Side-chain swaps in an antibody Fv modelled against BRCA1-associated RING domain protein 1

The starting design was an antibody Fv that sat across loops and helices of its target, BRCA1-associated RING domain protein 1 from Geodia barretti, using both of its chains. All structures and outcomes here were computed rather than measured, so even a plausible effect on binding is only a prediction.

Target sequence: MQCQQWCNTRPALSRLIQLLSCPLCDSLMSDPCVLNNCNHHFCRRCIEWSISEKQASCPICLLPAWAKDVKSDRQIGTVIGCVSSMDSHILQGDDMEVLFLIL

Starting design: VH: QVQLQQSGAELVRPGTSVKISCKASGYTFTSRGMGWVKQRPGHGLEWIGDINPGNGDTNYNEKFKGKATLTADTSSSTAYMQLSSLTSEDSAVYFCATRVLALSYWGQGTTLTVSS VL: DIQMTQSSSSFSVSLGDRTTITCKASEDIKKEVAWFQQKPGNAPRLLISGNGRRRTGVPSRFSGSGSGKDYTLSITSLQTEDVATYYCQQFKSYPFTFGGGTKLEIK

A model of the two together, with the target as the first chain:
Amino acid sequence: MQCQQWCNTRPALSRLIQLLSCPLCDSLMSDPCVLNNCNHHFCRRCIEWSISEKQASCPICLLPAWAKDVKSDRQIGTVIGCVSSMDSHILQGDDMEVLFLIL
Amino acid sequence: QVQLQQSGAELVRPGTSVKISCKASGYTFTSRGMGWVKQRPGHGLEWIGDINPGNGDTNYNEKFKGKATLTADTSSSTAYMQLSSLTSEDSAVYFCATRVLALSYWGQGTTLTVSS
Amino acid sequence: DIQMTQSSSSFSVSLGDRTTITCKASEDIKKEVAWFQQKPGNAPRLLISGNGRRRTGVPSRFSGSGSGKDYTLSITSLQTEDVATYYCQQFKSYPFTFGGGTKLEIK
């Protein structure tokens, strides 16, 4: 059930999880946000921790970023929910039929 | 990829001071805090404090105020912890770790032995 | 200071079994808990933050749950590489504090 059924899907899913992970906490983003000026994405709590009056810049590219530039990204949040569900079912050995119904 | 490289093991006499370094790479040094943790057999893990390299702010566990001093040098992407007035109770492994919310990436540890 | 208590200091589990490690905070920490794995000679490794957010690269057999004062780390289908000591930590308020650790061994 494990490698034979999911061999091509597991590497693709791992790449998706990495792309959807917060660069500050290295986990799938929670309450994902984007910085308007540079389009880098973070967890809301992580970017709010990082941005201050004395340090108002993107942690990745250093372009100016203020608290008002932090915008929620609900579409990415929905994608993250789907990816998280797929990851749970595939690693627990659920068959393809269950995964198809979820997607 | 985030890496933290700590300075090597230290063997020192009581009453002296030591400065442990933690060189960061693979991320914007000022975008994450740096925490410090002490580990001794029988005492588990103890949070010493952290520093925000972006603004210099520090937070110390009261237990370590006067013992530990945290600094950061942004030009070299290196955080430092100085331990003063060393006693045998300071013999431990010391870790640096990045912090935004939780301690995330950890250095390899620095063993400090204070011996008379 | 918020005290974090891990009630079991060690226990043995069979390969492939499910196990849980518990951690109790002395006050409500609002899910601001992290779980670490440490193998002898190595630094701790963050597994889960915020009560369920698994770090990239951590196997899905690790999960975290709980609320208020009571939190658990679950490991399903235990593997040999899971032999380690596990620590909880609260990051709700300074000073951050760790549980005493739970050493996990294979029967």
């Amino acid at each position: 059930m494990q490698c034979q059924q999911w061999c091509n899907t597991r590497p693709a899913l791992s790449r998706l999880i990495q792309l959807l992970s917060c660069p500050l906490c290295d986990s799938l983003m929670s309450d994902p946000c984007v910085l308007n000026n540079c389009n880098h994405h973070f967890c809301r709590r992580c970017i709010e921790w990082s941005i201050s009056e004395k340090q108002a810049s993107c942690p990745i590219c250093l372009l100016p970023a203020w608290a008002k530039d932090v915008k929620s990204d609900r579409q990415i949040g929905t994608v993250i929910g789907c990816v998280s569900s797929m990851d749970s079912h595939i690693l627990q050995g659920d068959d393809m039929e269950v995964l198809f119904l979820i997607l | 990829q985030v890496q933290l490289q700590q300075s090597g093991a230290e063997l020192v006499r009581p009453g002296t001071s030591v400065k442990i370094s933690c060189k960061a790479s693979g991320y914007t040094f000022t975008s994450r805090g740096m925490g410090w943790v002490k580990q001794r057999p029988g005492h588990g893990l103890e949070w010493i404090g952290d520093i925000n390299p972006g603004n210099g702010d520090t937070n110390y566990n009261e237990k370590f105020k006067g013992k530990a001093t945290l600094t950061a040098d942004t030009s070299s992407s290196t955080a430092y912890m100085q331990l003063s007035s060393l006693t045998s109770e300071d013999s431990a492994v010391y870790f640096c770790a990045t912090r935004v919310l939780a301690l995330s990436y950890w250095g390899q540890g620095t063993t400090l032995t204070v011996s008379s | 200071d918020i005290q974090m208590t891990q009630s079991s200091s060690s226990f043995s589990v069979s390969l492939g079994d499910r196990t849980t490690i518990t951690c109790k905070a002395s006050e409500d920490i609002k899910k601001e808990v992290a779980w670490f794995q440490q193998k002898p000679g190595n630094a701790p490794r963050l597994l889960i933050s915020g009560n369920g957010r698994r770090r990239t690269g951590v196997p899905s057999r690790f999960s975290g749950s709980g609320s208020g004062k009571d939190y658990t780390l679950s490991i399903t289908s235990l593997q040999t590489e899971d032999v380690a000591t596990y620590y909880c930590q609260q990051f709700k308020s300074y000073p951050f504090t760790f549980g005493g650790g739970t050493k996990l061994e294979i029967k």

Residues are numbered sequentially along each chain, not by an antibody convention. Heavy-chain Val100 and Leu101 in CDR-H3 lay against a target helix bearing Arg45, Cys46 and Trp49. Heavy-chain Arg32 and Tyr105 converged with light-chain Arg55 and Thr56 on the target's Asp26, in a loop that CDR-L2 also followed toward Ser30. At the edges, CDR-H1 met the target's Pro59, and light-chain Arg54 formed a salt bridge with its Asp87. Each design was made from, and compared with, the best one so far, called the template.

1. Heavy-chain Y105K replaced a CDR-H3 tyrosine that rested against the target's Asp26 and hydrogen-bonded to it. Predicted affinity hardly moved, and the template was kept. The lysine only grazed Asp26, despite their opposite charges. The tyrosine's hydrogen bond therefore seemed dispensable, perhaps because the aspartate had other partners.

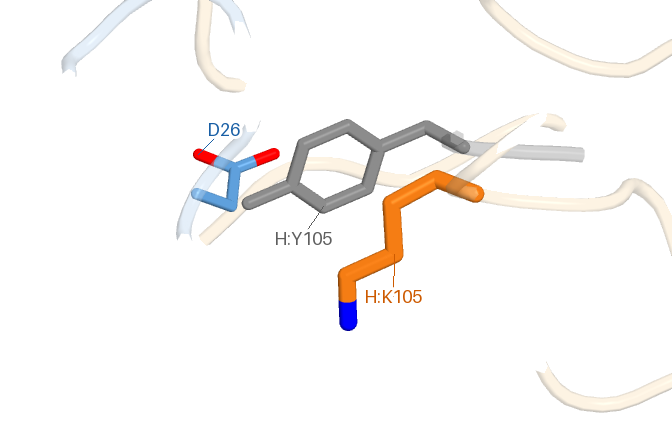
Heavy-chain Y105K is shown beside target Asp26, with the old side chain in gray, the new one in orange and target residues in blue. Throughout, dashed lines are the polar contacts of just the one model drawn; the text follows the consensus of the predictions, so the two can differ.

2. Heavy-chain R32V removed a CDR-H1 arginine that made a salt bridge with the target's Asp26, hydrogen-bonded to the Pro23 backbone and lay against Leu24. The calculation strongly disfavored this design, and it was discarded. The Fv could no longer be placed reliably on the target. Short and nonpolar, valine can supply neither the charge nor the side-chain hydrogen bond, which probably explained the loss.

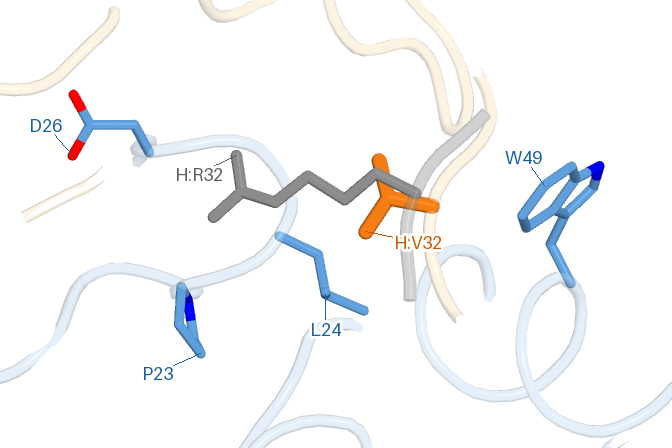
Heavy-chain R32V is shown with target Pro23, Leu24, Asp26 and Trp49.

3. Heavy-chain N52D put a negative charge on a CDR-H2 position whose asparagine just brushed the target's Trp49. The design ranked level with the template, which stayed in place. Aspartate made the same marginal contact. The two side chains are nearly alike in shape, and apparently neither reached far enough for the charge to matter.

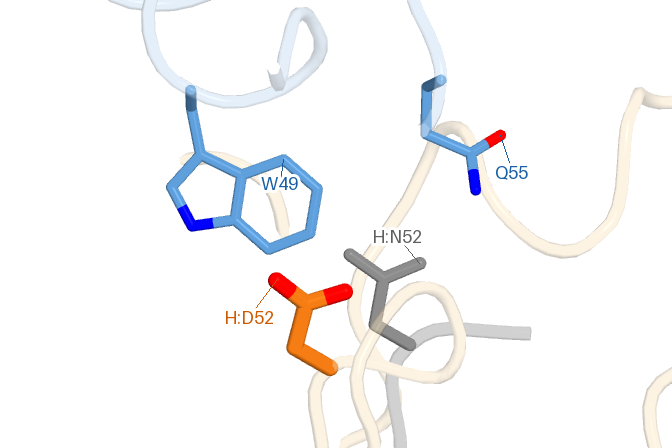
Heavy-chain N52D is shown near target Trp49 and Gln55.

4. Light-chain E32P exchanged a CDR-L1 glutamate, salt-bridged to the target's Arg45, for proline. In silico the design performed about as well as the template, and the swap was not adopted. Proline made no lasting contact, and the Fv settled into a different pose. The salt bridge thus appeared not to be essential, although the tie did not show that the original pose could do without it.

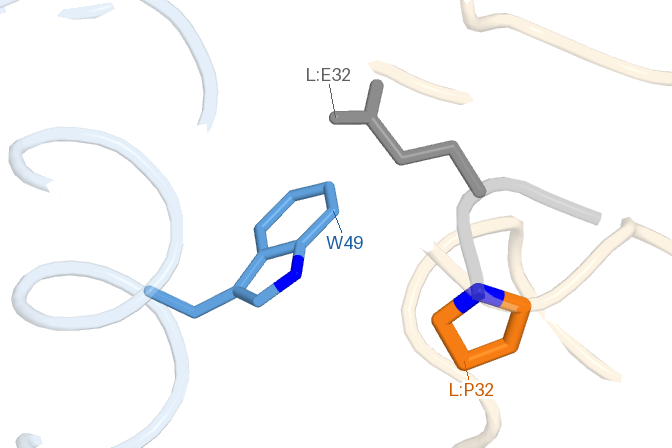
Light-chain E32P is shown near target Trp49, with the old binder laid onto the new pose.

5. Light-chain E32Y replaced the same partner of the target's Arg45 with tyrosine. Predicted affinity fell sharply, so the glutamate stayed. No dependable pose emerged. Since proline had also removed the charge, at no evident cost, the missing salt bridge was an insufficient explanation. The large aromatic ring may have been hard to accommodate.

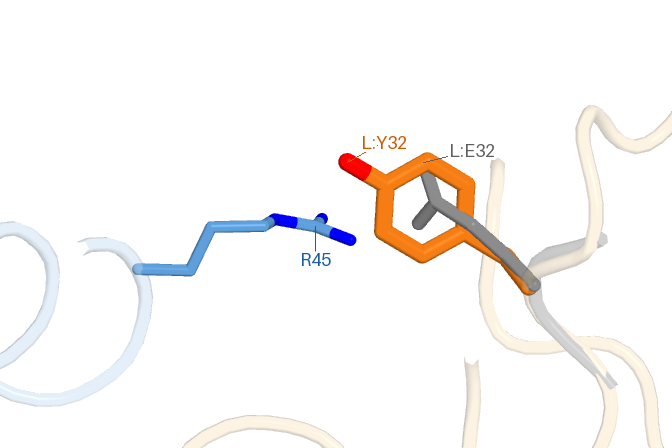
Light-chain E32Y is shown near target Arg45, with the variant laid onto the earlier design's pose.

6. Light-chain R53H altered a CDR-L2 arginine that lay along the target's Ser27 and Ser30 and hydrogen-bonded to the Leu28 backbone. The result was a poorer predicted binder and was set aside. Its position on the target was uncertain. Histidine is shorter, stiffer and mostly uncharged, so it probably could not follow the loop and reach the backbone as arginine had.

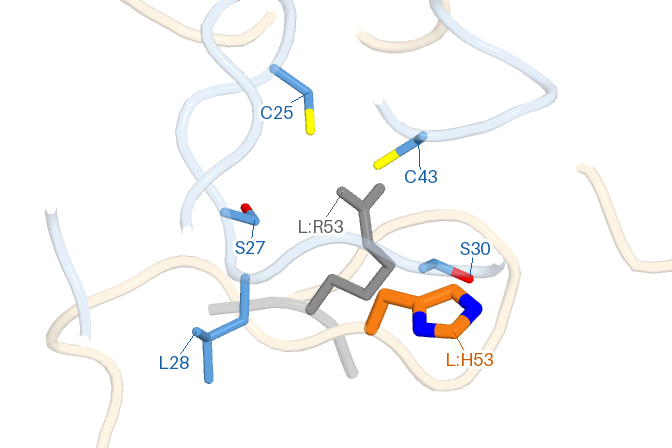
Light-chain R53H is shown with target Cys25, Ser27, Leu28, Ser30 and Cys43.

7. Heavy-chain S31T was combined with light-chain S49I. The first serine, in CDR-H1, touched the target's Pro59, while the second, in the framework, skimmed its Ser27. The calculation had no real preference, and the template stood. Threonine kept the Pro59 contact, isoleucine made only glancing contact with Cys25 and Ser27, and heavy-chain Arg32 lost its contact with the target's Leu24. The added bulk seemed to find little new surface to bury.

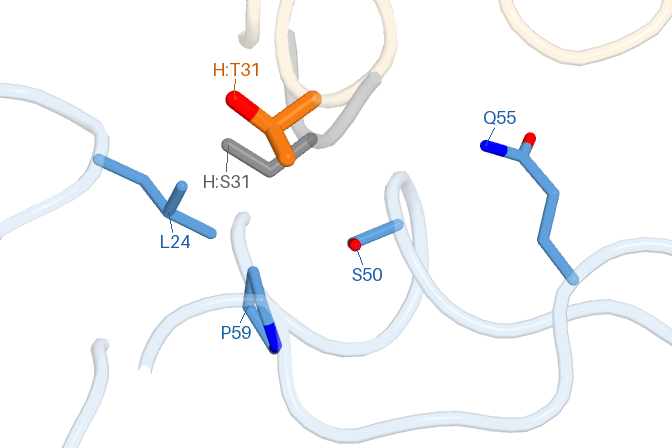
Heavy-chain S31T is shown with target Leu24, Ser50, Gln55 and Pro59.

8. Heavy-chain V100M lengthened a CDR-H3 residue that nestled among the target's Leu24, Cys46 and Trp49 and hydrogen-bonded to Trp49 through its own backbone. This design underperformed in silico, and valine was retained. The model offered no trustworthy pose. Both residues are hydrophobic, so shape was the likelier cause: a site suited to compact, branched valine may have lacked room for methionine.

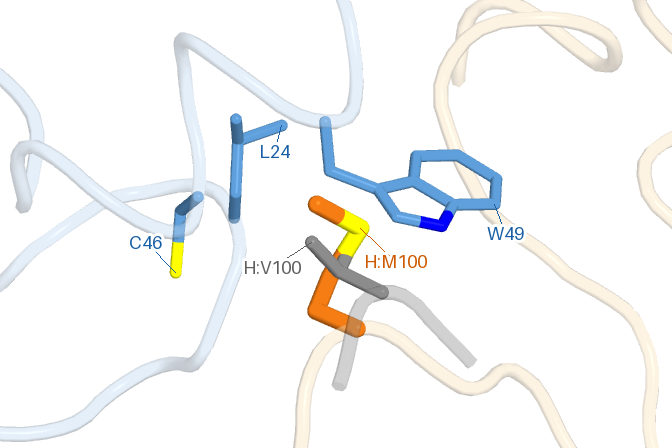
Heavy-chain V100M is shown with target Leu24, Cys46 and Trp49.

9. Heavy-chain L101F was paired with light-chain R55K. The CDR-H3 leucine lay against the target's Arg45 and Cys46, and the CDR-L2 arginine against its Asp26. Predicted affinity rose, and this design became the template, carrying both swaps forward. Phenylalanine kept the leucine's contacts and added Trp49, while lysine stayed against Asp26. Heavy-chain Ser104 gained a hydrogen bond to that aspartate as heavy-chain Tyr105 lost its own. Broader coverage of the helix by an aromatic ring was a plausible cause, but neither swap was tested alone, so the credit belonged to the pair.

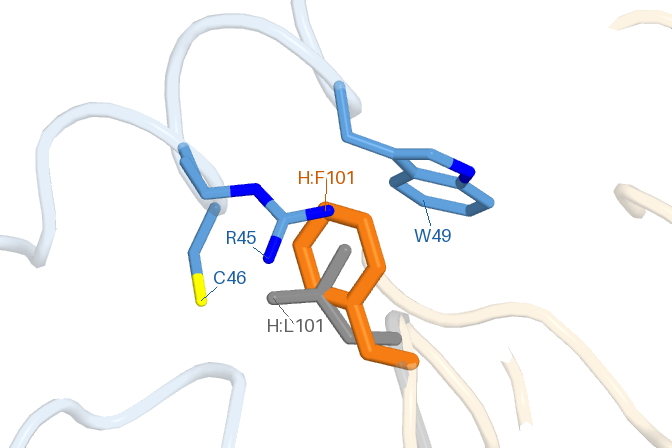
Heavy-chain L101F is shown with target Arg45, Cys46 and Trp49.

10. Heavy-chain T28D and R32K both changed CDR-H1. Thr28 hydrogen-bonded to the backbone of the target's Pro59, and Arg32 engaged its Pro23, Leu24 and Asp26. The design ranked lower, and neither swap was kept. Lysine preserved the Asp26 salt bridge and hydrogen-bonded to the Pro23 and Leu24 backbones, whereas aspartate lost the threonine's bond and merely brushed Pro59 and Leu62. This pointed toward position 28, where aspartate cannot normally donate a hydrogen bond, though a cost from lysine could not be excluded.

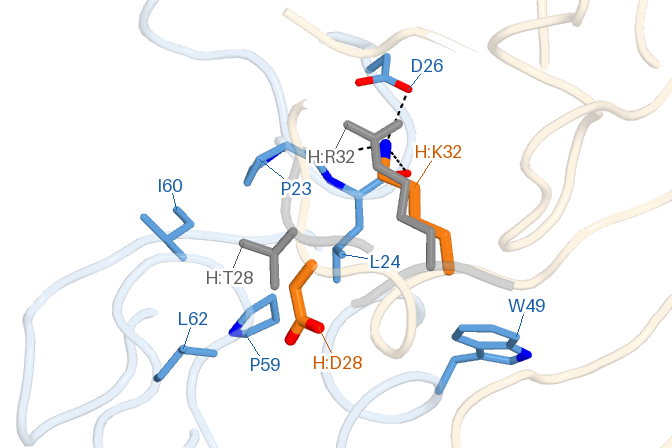
Heavy-chain R32K and T28D are shown with target residues including Pro23, Leu24, Asp26, Pro59 and Leu62.

11. Heavy-chain N52Q was made together with light-chain R53Y. In the current template the asparagine rested against the target's Trp49, and the arginine still engaged its Ser27, Leu28 and Ser30. A far poorer predicted binder resulted, leaving the template unchanged. The pose shifted, glutamine held no persistent contact, and tyrosine lay against the target's Cys25 and Arg45, hydrogen-bonding to the latter. As with histidine, losing the arginine's hold on the loop may have been costly, but the glutamine's share was unknown.

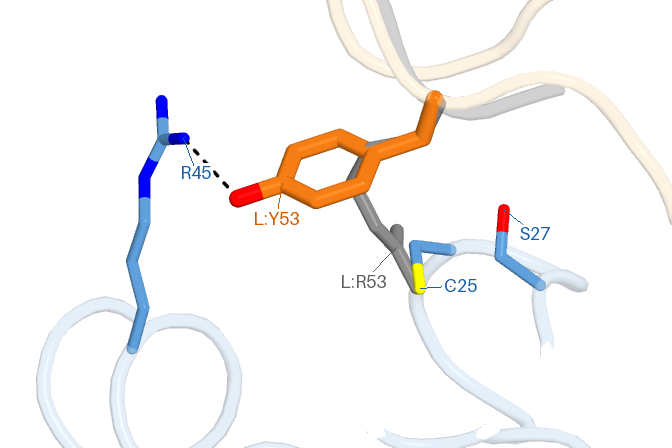
Light-chain R53Y is shown with target Cys25, Ser27 and Arg45, with the old binder laid onto the new pose.

12. Heavy-chain T30S trimmed a methyl group from a CDR-H1 threonine that hydrogen-bonded to the target's Gln55. Predicted affinity was essentially unchanged, and threonine remained. Serine made the same bond, suggesting that the methyl group added little as long as the hydroxyl was present.

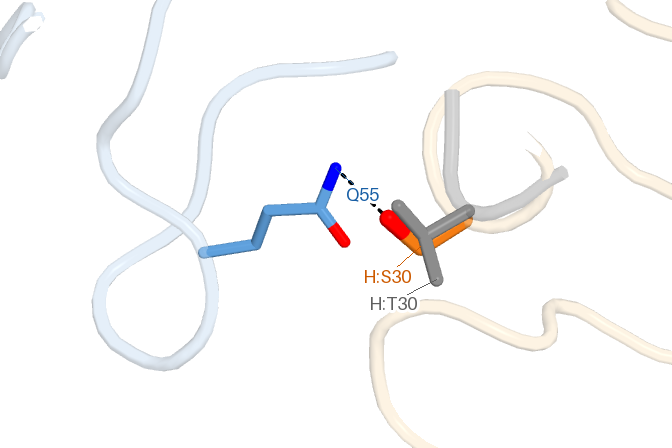
Heavy-chain T30S is shown beside target Gln55.

13. Heavy-chain T28D and T30A replaced the two CDR-H1 threonines that hydrogen-bonded to the target's Pro59 backbone and Gln55, respectively. The design badly underperformed the template in silico and was dropped. Neither new residue kept a stable contact. Farther away, light-chain Arg53 lost touch with the target's Ser30, and light-chain Thr56 lost its hydrogen bond to Ser21. Removing both hydroxyls may have loosened this edge and disturbed the wider fit, although the two swaps could not be weighed separately.

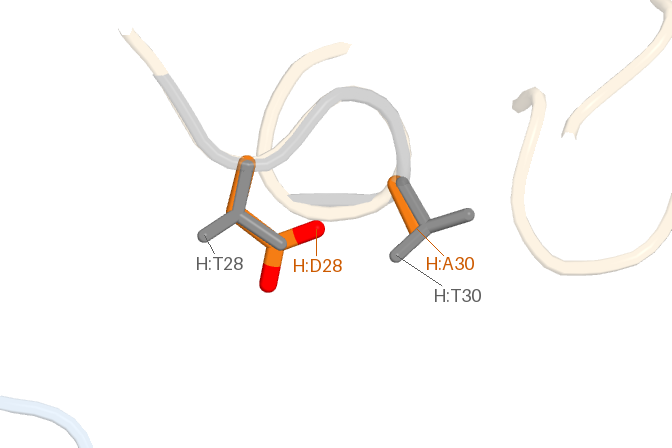
Heavy-chain T28D and T30A are shown with the old binder laid onto the new pose and no target residue close enough to be drawn.

14. Heavy-chain N52R placed a long, positively charged side chain where the CDR-H2 asparagine touched the target's Trp49. The calculation favored this design, which became the new template. Arginine remained against Trp49 and added hydrogen bonds to the backbones of Trp49 and Ser50. Its reach and its hydrogen-bond donors probably let it engage carbonyl groups on the helix that asparagine, aspartate and glutamine had not.

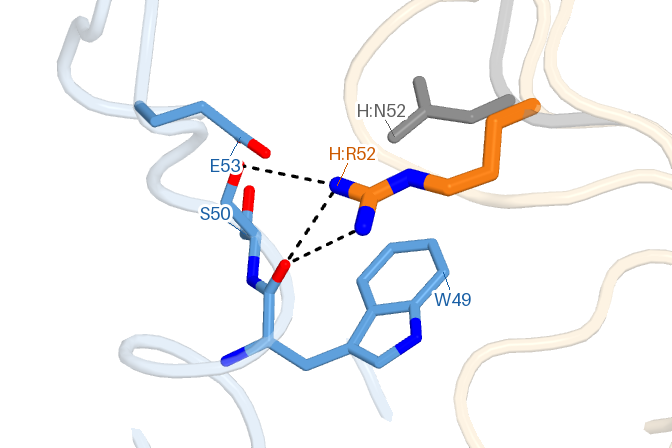
Heavy-chain N52R is shown with target Trp49, Ser50 and Glu53.

15. Heavy-chain F101P substituted proline for the CDR-H3 phenylalanine covering the target's Arg45, Cys46 and Trp49. Predicted affinity fell steeply, so phenylalanine was kept. Proline touched Arg45 and Trp49 but missed Cys46. Nearby, heavy-chain Val100 lost its contact with the target's Trp49, and heavy-chain Arg52 lost its bond to Ser50. Heavy-chain Arg99 gained a contact with Trp49, and the hydrogen bond to Asp26 passed from heavy-chain Ser104 back to Tyr105. Proline's small ring and constrained backbone probably reshaped a loop that had fitted with either leucine or phenylalanine.

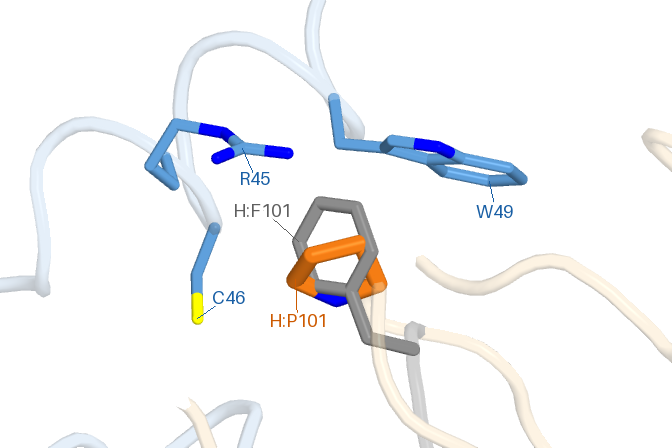
Heavy-chain F101P is shown with target Arg45, Cys46 and Trp49.

16. Heavy-chain Y105R replaced the CDR-H3 tyrosine that now rested against the target's Asp26 without a hydrogen bond. The design ranked about even with the template and was not carried forward. Arginine kept the contact and added a salt bridge to Asp26, while the backbone of heavy-chain Ser31 gained a hydrogen bond to the target's Ser50. The contacts did not explain the lack of gain, though an aspartate already paired with heavy-chain Arg32 may have had little to offer another cation.

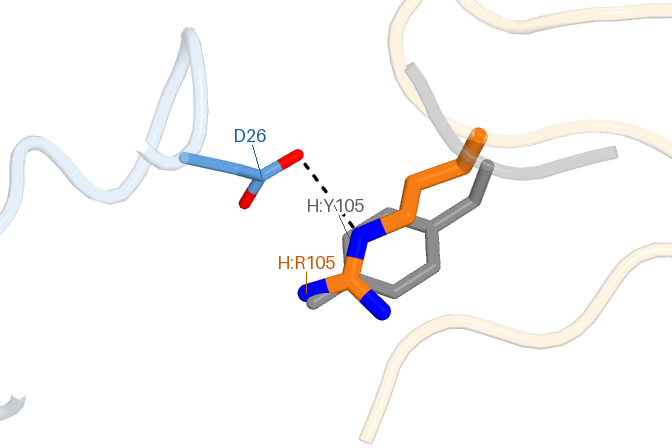
Heavy-chain Y105R is shown beside target Asp26.

The best design overall was design 14, which carried heavy-chain N52R and L101F and light-chain R55K. It ranked far higher than the start in silico, and its modelled interface was of moderate confidence.

Final design: VH: QVQLQQSGAELVRPGTSVKISCKASGYTFTSRGMGWVKQRPGHGLEWIGDIRPGNGDTNYNEKFKGKATLTADTSSSTAYMQLSSLTSEDSAVYFCATRVFALSYWGQGTTLTVSS VL: DIQMTQSSSSFSVSLGDRTTITCKASEDIKKEVAWFQQKPGNAPRLLISGNGRRKTGVPSRFSGSGSGKDYTLSITSLQTEDVATYYCQQFKSYPFTFGGGTKLEIK

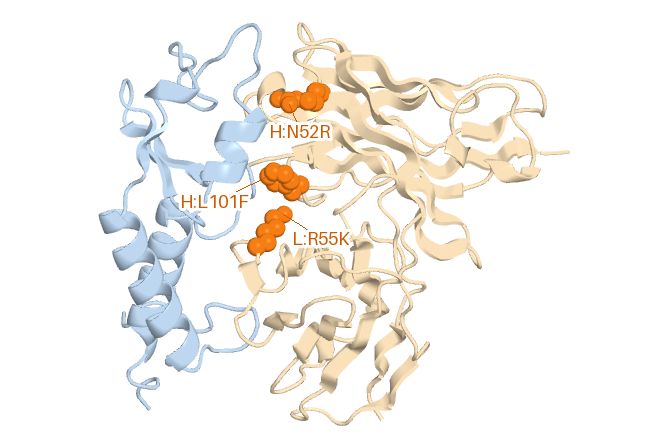
The whole final complex is shown with the target in pale blue, the binder in pale orange and the side chains that differ from the start as orange spheres.

The predictions favored a binder that held two parts of this target together. On the helix bearing Arg45, Cys46 and Trp49, they favored a compact hydrophobic valine at heavy-chain 100, a larger hydrophobic residue at 101 (phenylalanine in the best design), and arginine at heavy-chain 52 to reach the backbone. On the loop around Asp26, they favored a long, positively charged side chain at heavy-chain 32 and arginine at light-chain 53, with light-chain Thr56 and heavy-chain Ser104 supplying further hydrogen bonds. Small hydroxyl-bearing residues at heavy-chain 28 and 30 appeared to secure the edge by the target's Pro59 and Gln55.

Added positive charge at heavy-chain 105 brought no predicted benefit. The calculation disfavored valine at heavy-chain 32, methionine at 100 and proline at 101, as well as tyrosine at light-chain 32 and histidine at light-chain 53. Aspartate at heavy-chain 28 and tyrosine at light-chain 53 also looked best avoided, although each was tried only alongside another swap.